# Editing a helical minibinder against a plant kinase domain

The target, from a protein kinase domain-containing protein of Rubroshorea leprosula: MNYEYIDPIKRAQLYWERRYGIILGIVRGLLYLHENSRLRIIHRDLKASNILLDEDMNAKIADFGMARLFGRDETQGNTSRIVGTYGYMAPEYVVRGQFSVKSDVFSFGVLLLEIVSGRRNSWFQNEDVEDLLSCVSLKI

The starting binder, 73 residues long: DDDDDDDDDEEIKKALKKFKKAKKKLKKSSKGGGGLVKKIIQVLSIIENFFKNYENDDVSDISTLREKVRILE

Predicted starting complex, target first:
Amino acid sequence: MNYEYIDPIKRAQLYWERRYGIILGIVRGLLYLHENSRLRIIHRDLKASNILLDEDMNAKIADFGMARLFGRDETQGNTSRIVGTYGYMAPEYVVRGQFSVKSDVFSFGVLLLEIVSGRRNSWFQNEDVEDLLSCVSLKI
Amino acid sequence: DDDDDDDDDEEIKKALKKFKKAKKKLKKSSKGGGGLVKKIIQVLSIIENFFKNYENDDVSDISTLREKVRILE
């Protein structure tokens, strides 16, 4: 078999393996931030362009410039300065500045839909989003 | 009648429709090698359920994802 040709069934299988691996990597990263760190970390800007892929397609969460650290007893933060990316932000964060584990999981849900579909969300167009989605895209 | 109709819930309802549609498409494309697609459907279902219960004030729903991730591995 040539390095360029893979039969259509095996090609589809490779894209699903890639998607699943990326999804698991993001889930593990998010759980680490929320539950396994010494301090709970709320990312506040989880989105496709903040997911980095290494050579083996292992996903890592990046860009912690907007992140907040919670002590063990803290469950929610409030801010008057809303930072983040429209389309990924939880409604209570956009409207009331309330951020938490819950608002990060909302953002992950949007991201998950993009990874599974291989399509950019209709809310925005971004070349960084294209990098992740191009790695998981299926024709048709 | 102009209270909370256009509030935070509209984005949640949009997301729920997308989760339902994505699961239907994946179930149709789970041929032969459907074990991985089934695992992705399980993750989608976990997050869909999180969105279904989003209006609750409980902020601890991530624990369900932790348990299911251990099973998926």

The site was mostly helical. The target offered a hydrophobic surface that included Trp16, Tyr20, Val27, Leu31, Val105, Phe106 and Leu113, along with charged residues such as Arg28, Glu35, Glu92, Arg96 and Lys102. The binder met it with three helices and adjoining loops.

All structures and outcomes here came from a computer model's assessment of the interface, and none was measured in a laboratory. Each candidate was made by editing the parent sequence, meaning the best binder up to that point.

## Aliphatic contacts near target Trp16 and Leu31

The first candidate combined S29L, V37I and I62L, one edit in each helix. Binder Ser29 had grazed target Trp16, Val37 had rested against the same ring, and Ile62 had touched target Leu31, Val101 and Val105. The result was a predicted gain, and all three edits were carried forward. Binder Leu29 and Ile37 both lay against Trp16, while Leu62 met target Leu30, Leu31 and Val105. Fuller coverage of hydrophobic surface may have helped, though no single edit could be credited.

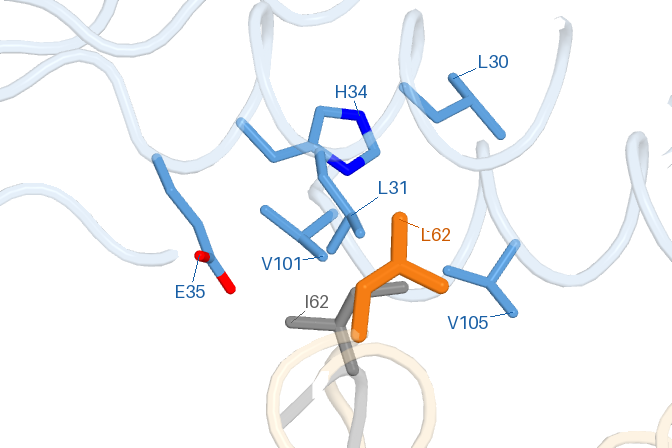
I62L among target Leu30, Leu31, Val101 and Val105, with the old side chain gray, the new one orange and target residues blue. Each close-up shows one of several predicted models, with close polar atoms joined by dashes; a bond that most other predictions lack is treated as absent in the text.

## The second helix and the loop after it

F51V shortened a second-helix residue whose ring had lain against target Phe106 and Gly109. The modelled interface deteriorated sharply. Valine kept no stable contact with the target. Glycine leaves a hollow on a helix surface, and a small branched side chain probably could not reach into the one at Gly109.

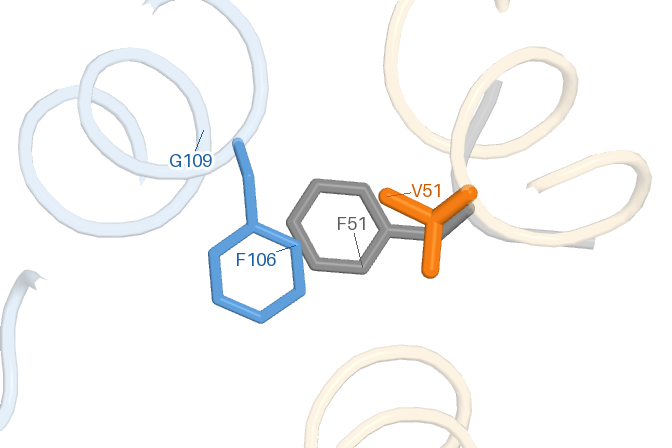
F51V beside target Phe106 and Gly109.

In the following loop, Y54F removed a hydroxyl group. Binder Tyr54 had touched target Glu92, Lys102 and Phe106, with a hydrogen bond to Glu92 and a backbone hydrogen bond to Lys102. The edit was predicted to weaken binding greatly. Phenylalanine touched only Lys102 and made neither bond, and binder Leu62 lost target Val105. The hydroxyl's bond to the carboxylate probably held the ring and its loop in place.

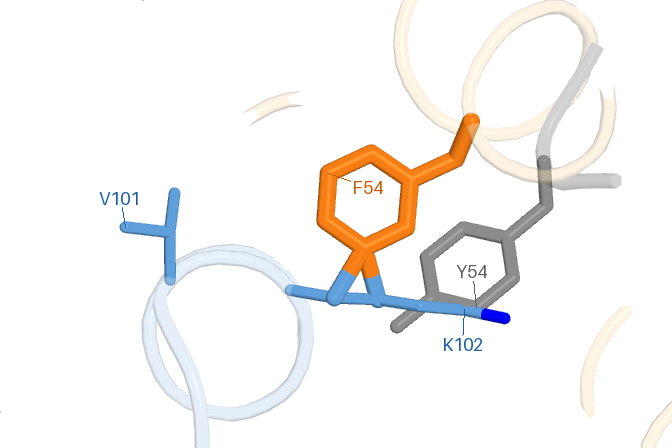
Y54F near target Val101 and Lys102, with the old binder laid onto the new pose.

Y54Q put a flexible amide where that tyrosine had met target Glu92, Lys102 and Phe106. A large predicted loss followed. The binder could not be placed reliably, so its contacts could not be interpreted. Taken together, the two replacements suggested that the position needed both a ring and a well-placed polar tip.

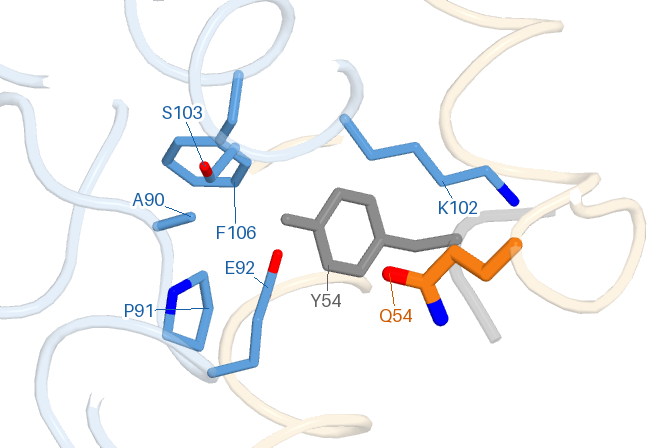
Y54Q with target Pro91, Glu92, Lys102 and Phe106.

## Along the target helix bearing Tyr20 and Val27

K68V replaced a third-helix lysine that had made no lasting target contact. The modelled interface improved, and the edit joined the parent sequence. Binder Val68 now met target Val27, and binder Leu65 added target Leu30 and Leu31, while binder Leu62 exchanged target Val105 for Glu35. A compact nonpolar side chain probably suited this patch better than a long charged one and helped the helix settle.

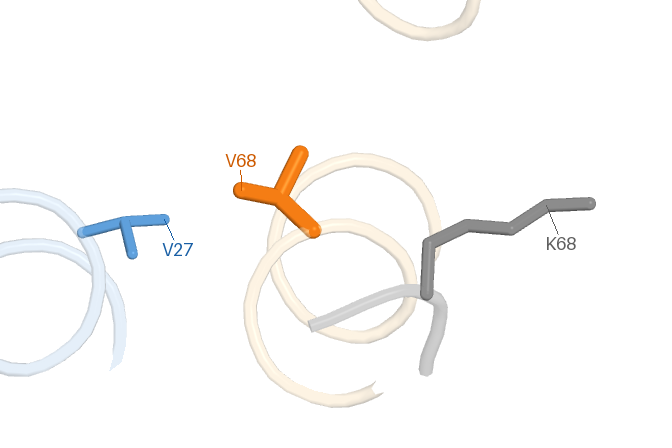
K68V beside target Val27, with the old binder laid onto the new pose.

L65T introduced a smaller, polar residue where leucine had covered target Val27, Leu30, Leu31 and Val105. Predicted binding was essentially unchanged, and the parent sequence was retained. Threonine kept only Leu31, while binder Asp61 picked up target Val101. The contacts did not explain why so much packing could be spared.

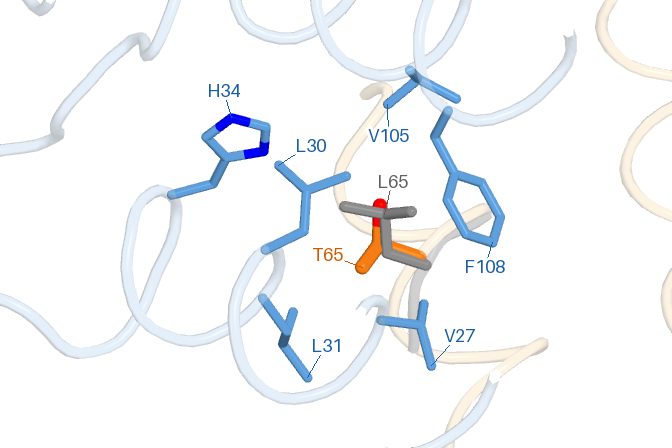
L65T among target Val27, Leu30, Leu31 and Val105.

In the second helix, L36K placed a charge where leucine had touched target Glu17 and Tyr20. The modelled interface held steady, and the edit was not adopted. Lysine touched the same pair, with no salt bridge to Glu17. Its hydrocarbon stem plausibly stood in for leucine.

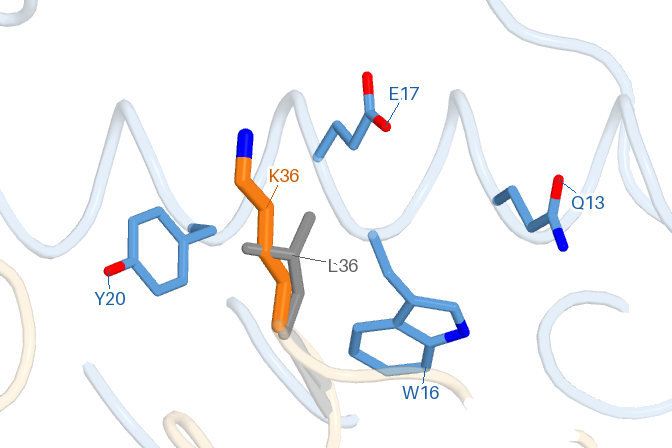
L36K beside target Glu17 and Tyr20.

## The first helix and its neighbours

Another candidate joined D8E, L29S and E55K. Binder Asp8 had touched target Pro91 and formed a salt bridge with target Arg96, Leu29 had rested on target Trp16, and loop residue Glu55 had brushed target Lys102. Neither a gain nor a loss was predicted, so the parent sequence stood. Glu8 preserved the aspartate's interactions, while Ser29 and Lys55 had no stable partners. Binder Asp4 and Asp61 gained target Val95 and Val101, respectively. The leucine at position 29 thus seemed dispensable, at least in this combination.

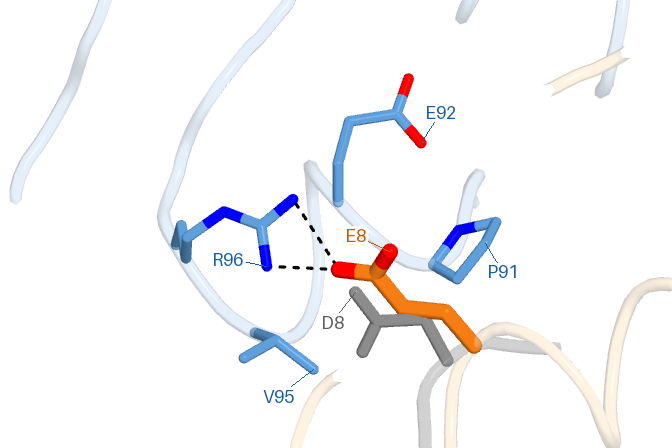
D8E near target Pro91 and Arg96.

D8S, F19L and F51W were tested together. Binder Asp8 had engaged target Pro91 and Arg96, first-helix Phe19 had covered target Gly109 and Leu113, and Phe51 had met target Phe106 and Gly109. Predicted binding stayed about level, and none was kept. Ser8 let go of the target, Leu19 held only Leu113, and binder Lys18 and Leu44 lost target Leu113 and Val116, respectively. Trp51 kept both old partners and added target Val110 and Leu113, so its larger ring may have offset the losses.

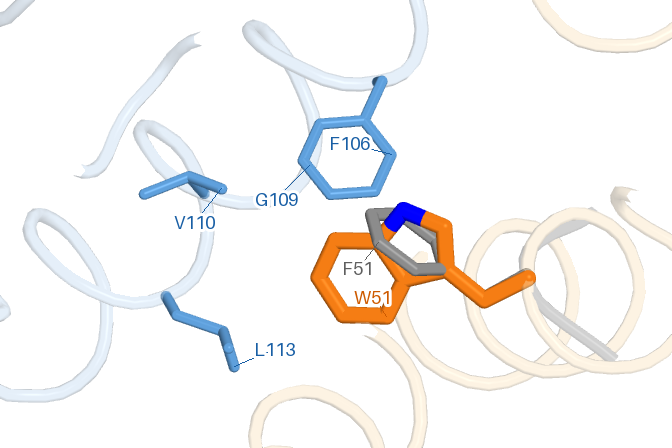
F51W against target Phe106, Gly109, Val110 and Leu113.

The next combination was I12A, F51V and V68I. Binder Ile12, in the first helix, had touched target Pro91, Phe51 had met target Phe106 and Gly109, and Val68 had met target Val27. This candidate was predicted to weaken binding. Ala12 and Val51 lacked stable contacts, whereas Ile68 still reached Val27. Removing the ring was the likely cause, although the contacts left it unclear why the loss was milder than with F51V alone.

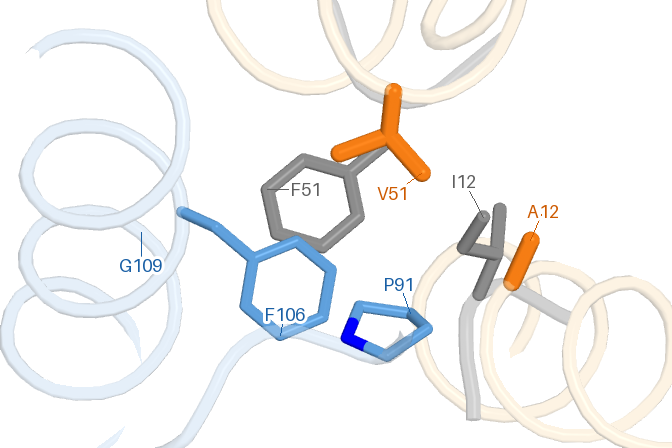
F51V and I12A with target Pro91, Phe106 and Gly109.

D8E, E11I and D57P changed three acidic binder residues. Asp8 had engaged target Pro91 and Arg96, first-helix Glu11 had skimmed target Phe106, and loop residue Asp57 had lacked a regular partner. The modelled interface was comparable to that of the parent sequence, which remained in place. Glu8 kept the salt bridge and added target Val95, Ile11 reached target Phe106 and Trp123, and Pro57 stayed out of contact. Extra packing in this region apparently brought no net benefit.

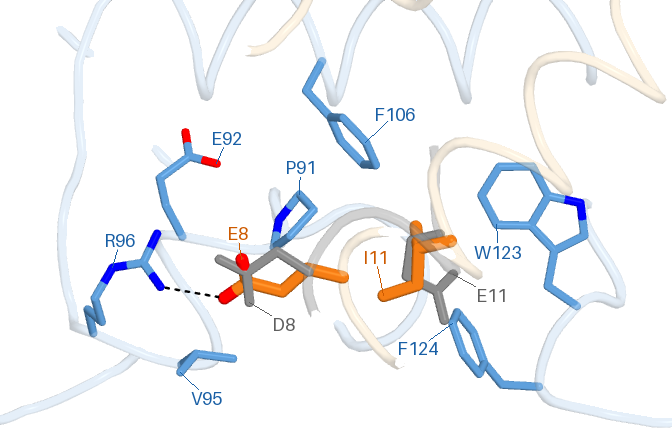
D8E and E11I near target Val95, Arg96, Phe106 and Trp123.

I12A and F51V were also combined with L26N. Binder Ile12 had met target Pro91, Phe51 had covered target Phe106 and Gly109, and first-helix Leu26 had bridged target Trp16 and Val116. The predicted loss was large. Ala12 and Val51 only grazed Phe106, and Asn26 retained Trp16 alone. A polar amide on a hydrophobic patch may have compounded the missing ring, but L26N was not tested separately.

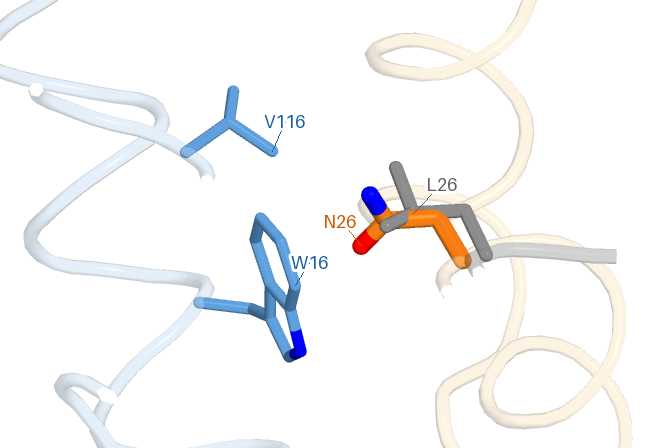
L26N beside target Trp16 and Val116.

## Around target Lys102 and Tyr20

F50I, F51I and D61E came as a group. In the second helix, Phe50 had touched target Lys102 and Val105, and Phe51 target Phe106 and Gly109. In the third, Asp61 had touched Lys102. The modelled interface deteriorated severely. Ile50 kept only Val105 and Ile51 only Phe106, while binder Val43, Leu44 and Tyr54 also lost contacts. Glu61 formed a salt bridge with Lys102, which apparently could not make up for the lost aromatic packing.

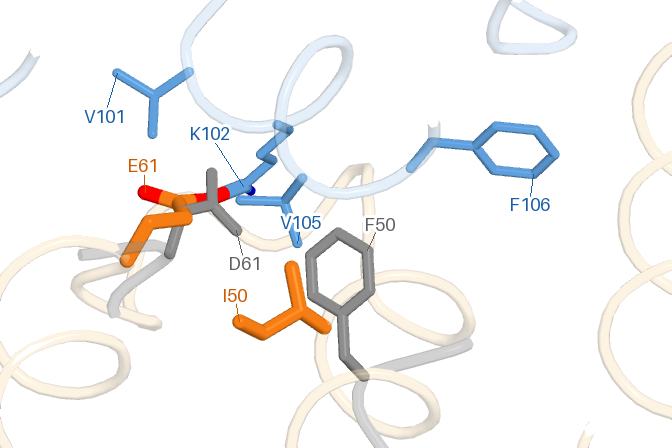
D61E and F50I with target Val101, Lys102, Val105 and Phe106.

A further candidate carried L26M, G34L and K39R. Binder Leu26 had spanned target Trp16 and Val116, loop residue Gly34 had made no stable contact, and second-helix Lys39 had leaned on target Tyr20. Predicted binding hardly moved, and the edits were set aside. Met26 kept both partners, Leu34 reached target Gln13, and Arg39 added a hydrogen bond to Tyr20. Methionine probably preserved the hydrophobic fit, while the added contacts gave no evident advantage.

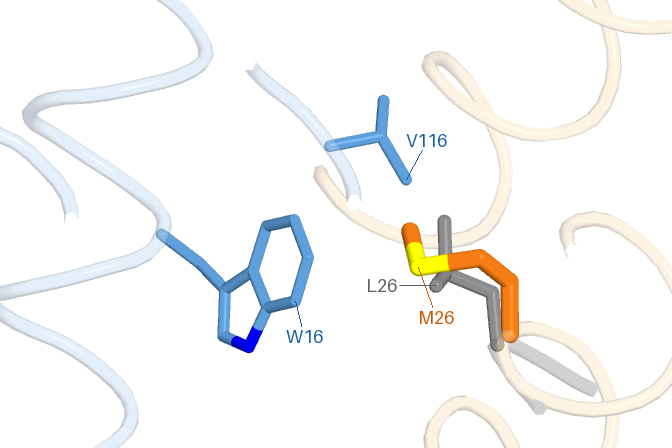
L26M beside target Trp16 and Val116.

## The binder's tail and helical faces

E73D shortened the terminal residue, which had lain against target Arg28 and formed a salt bridge with it. The modelled interface was much the same, so glutamate stayed. Aspartate lost the packing but kept the bridge, suggesting that side-chain length mattered little here.

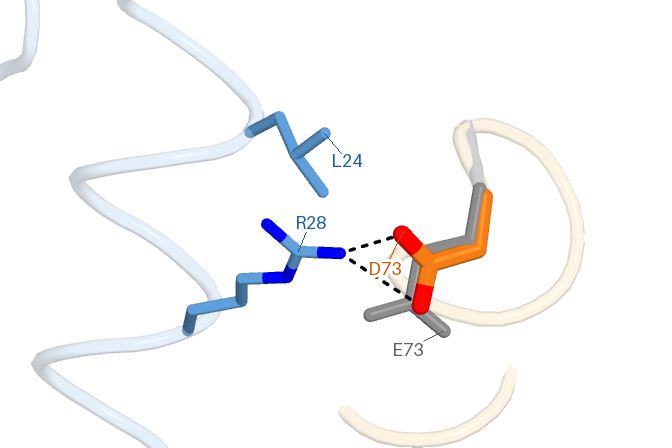
E73D near target Leu24 and Arg28.

L29F, F51W and L65I altered all three helices. Binder Leu29 had touched target Trp16, Phe51 target Phe106 and Gly109, and Leu65 target Val27, Leu30, Leu31 and Val105. The outcome was a predicted loss. Phe29 only brushed Trp16, Trp51 added target Val110, Ile65 lost Val27, and binder Asp8 lost its salt bridge to target Arg96. Each edited position had tolerated change in another candidate, so several small mismatches in shape may have accumulated.

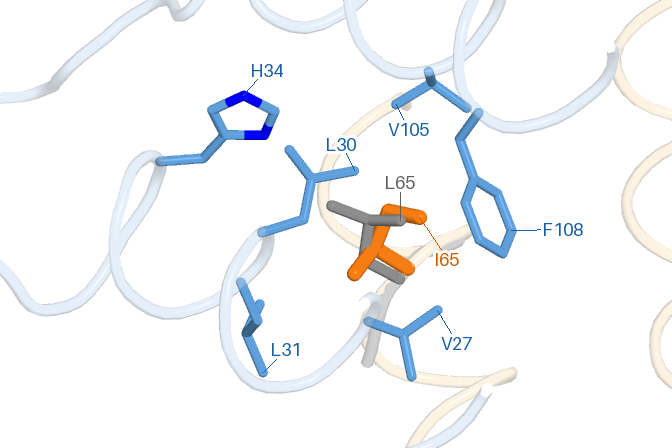
L65I among target Val27, Leu30, Leu31 and Val105.

## The interface as a whole

The best design carried S29L, V37I, I62L and K68V. Its interface was modelled with confidence and represented a large predicted gain over the start.

Its sequence: DDDDDDDDDEEIKKALKKFKKAKKKLKKLSKGGGGLIKKIIQVLSIIENFFKNYENDDVSDLSTLREVVRILE

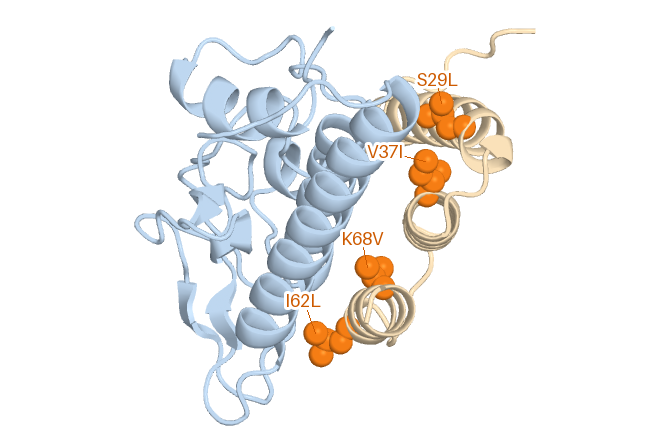
The whole final complex, with the target pale blue, the binder pale orange and side chains that differ from the start as orange spheres.

The predictions favored two aromatic anchors on the binder: tyrosine at 54, hydrogen-bonded to target Glu92, and a large ring at 51 over target Phe106 and Gly109. Phenylalanine served at 51, and tryptophan was tolerated in one of two combinations. They also favored a compact hydrophobic residue at 68, facing target Val27, and, as a group, Leu29, Ile37 and Leu62. Binder Ile40, Val43, Leu44 and Ile47 supplied further nonpolar packing, though their importance went untested.

Binder positions 8, 36, 65 and 73 were more permissive, and additional contacts did not reliably strengthen predicted binding. The changes to avoid were removing either the hydroxyl or the ring of Tyr54 and placing a small branched residue at 51. Less certainly, because the evidence came from combined edits, the predictions favored keeping an aromatic residue at 50 and a nonpolar one at 26.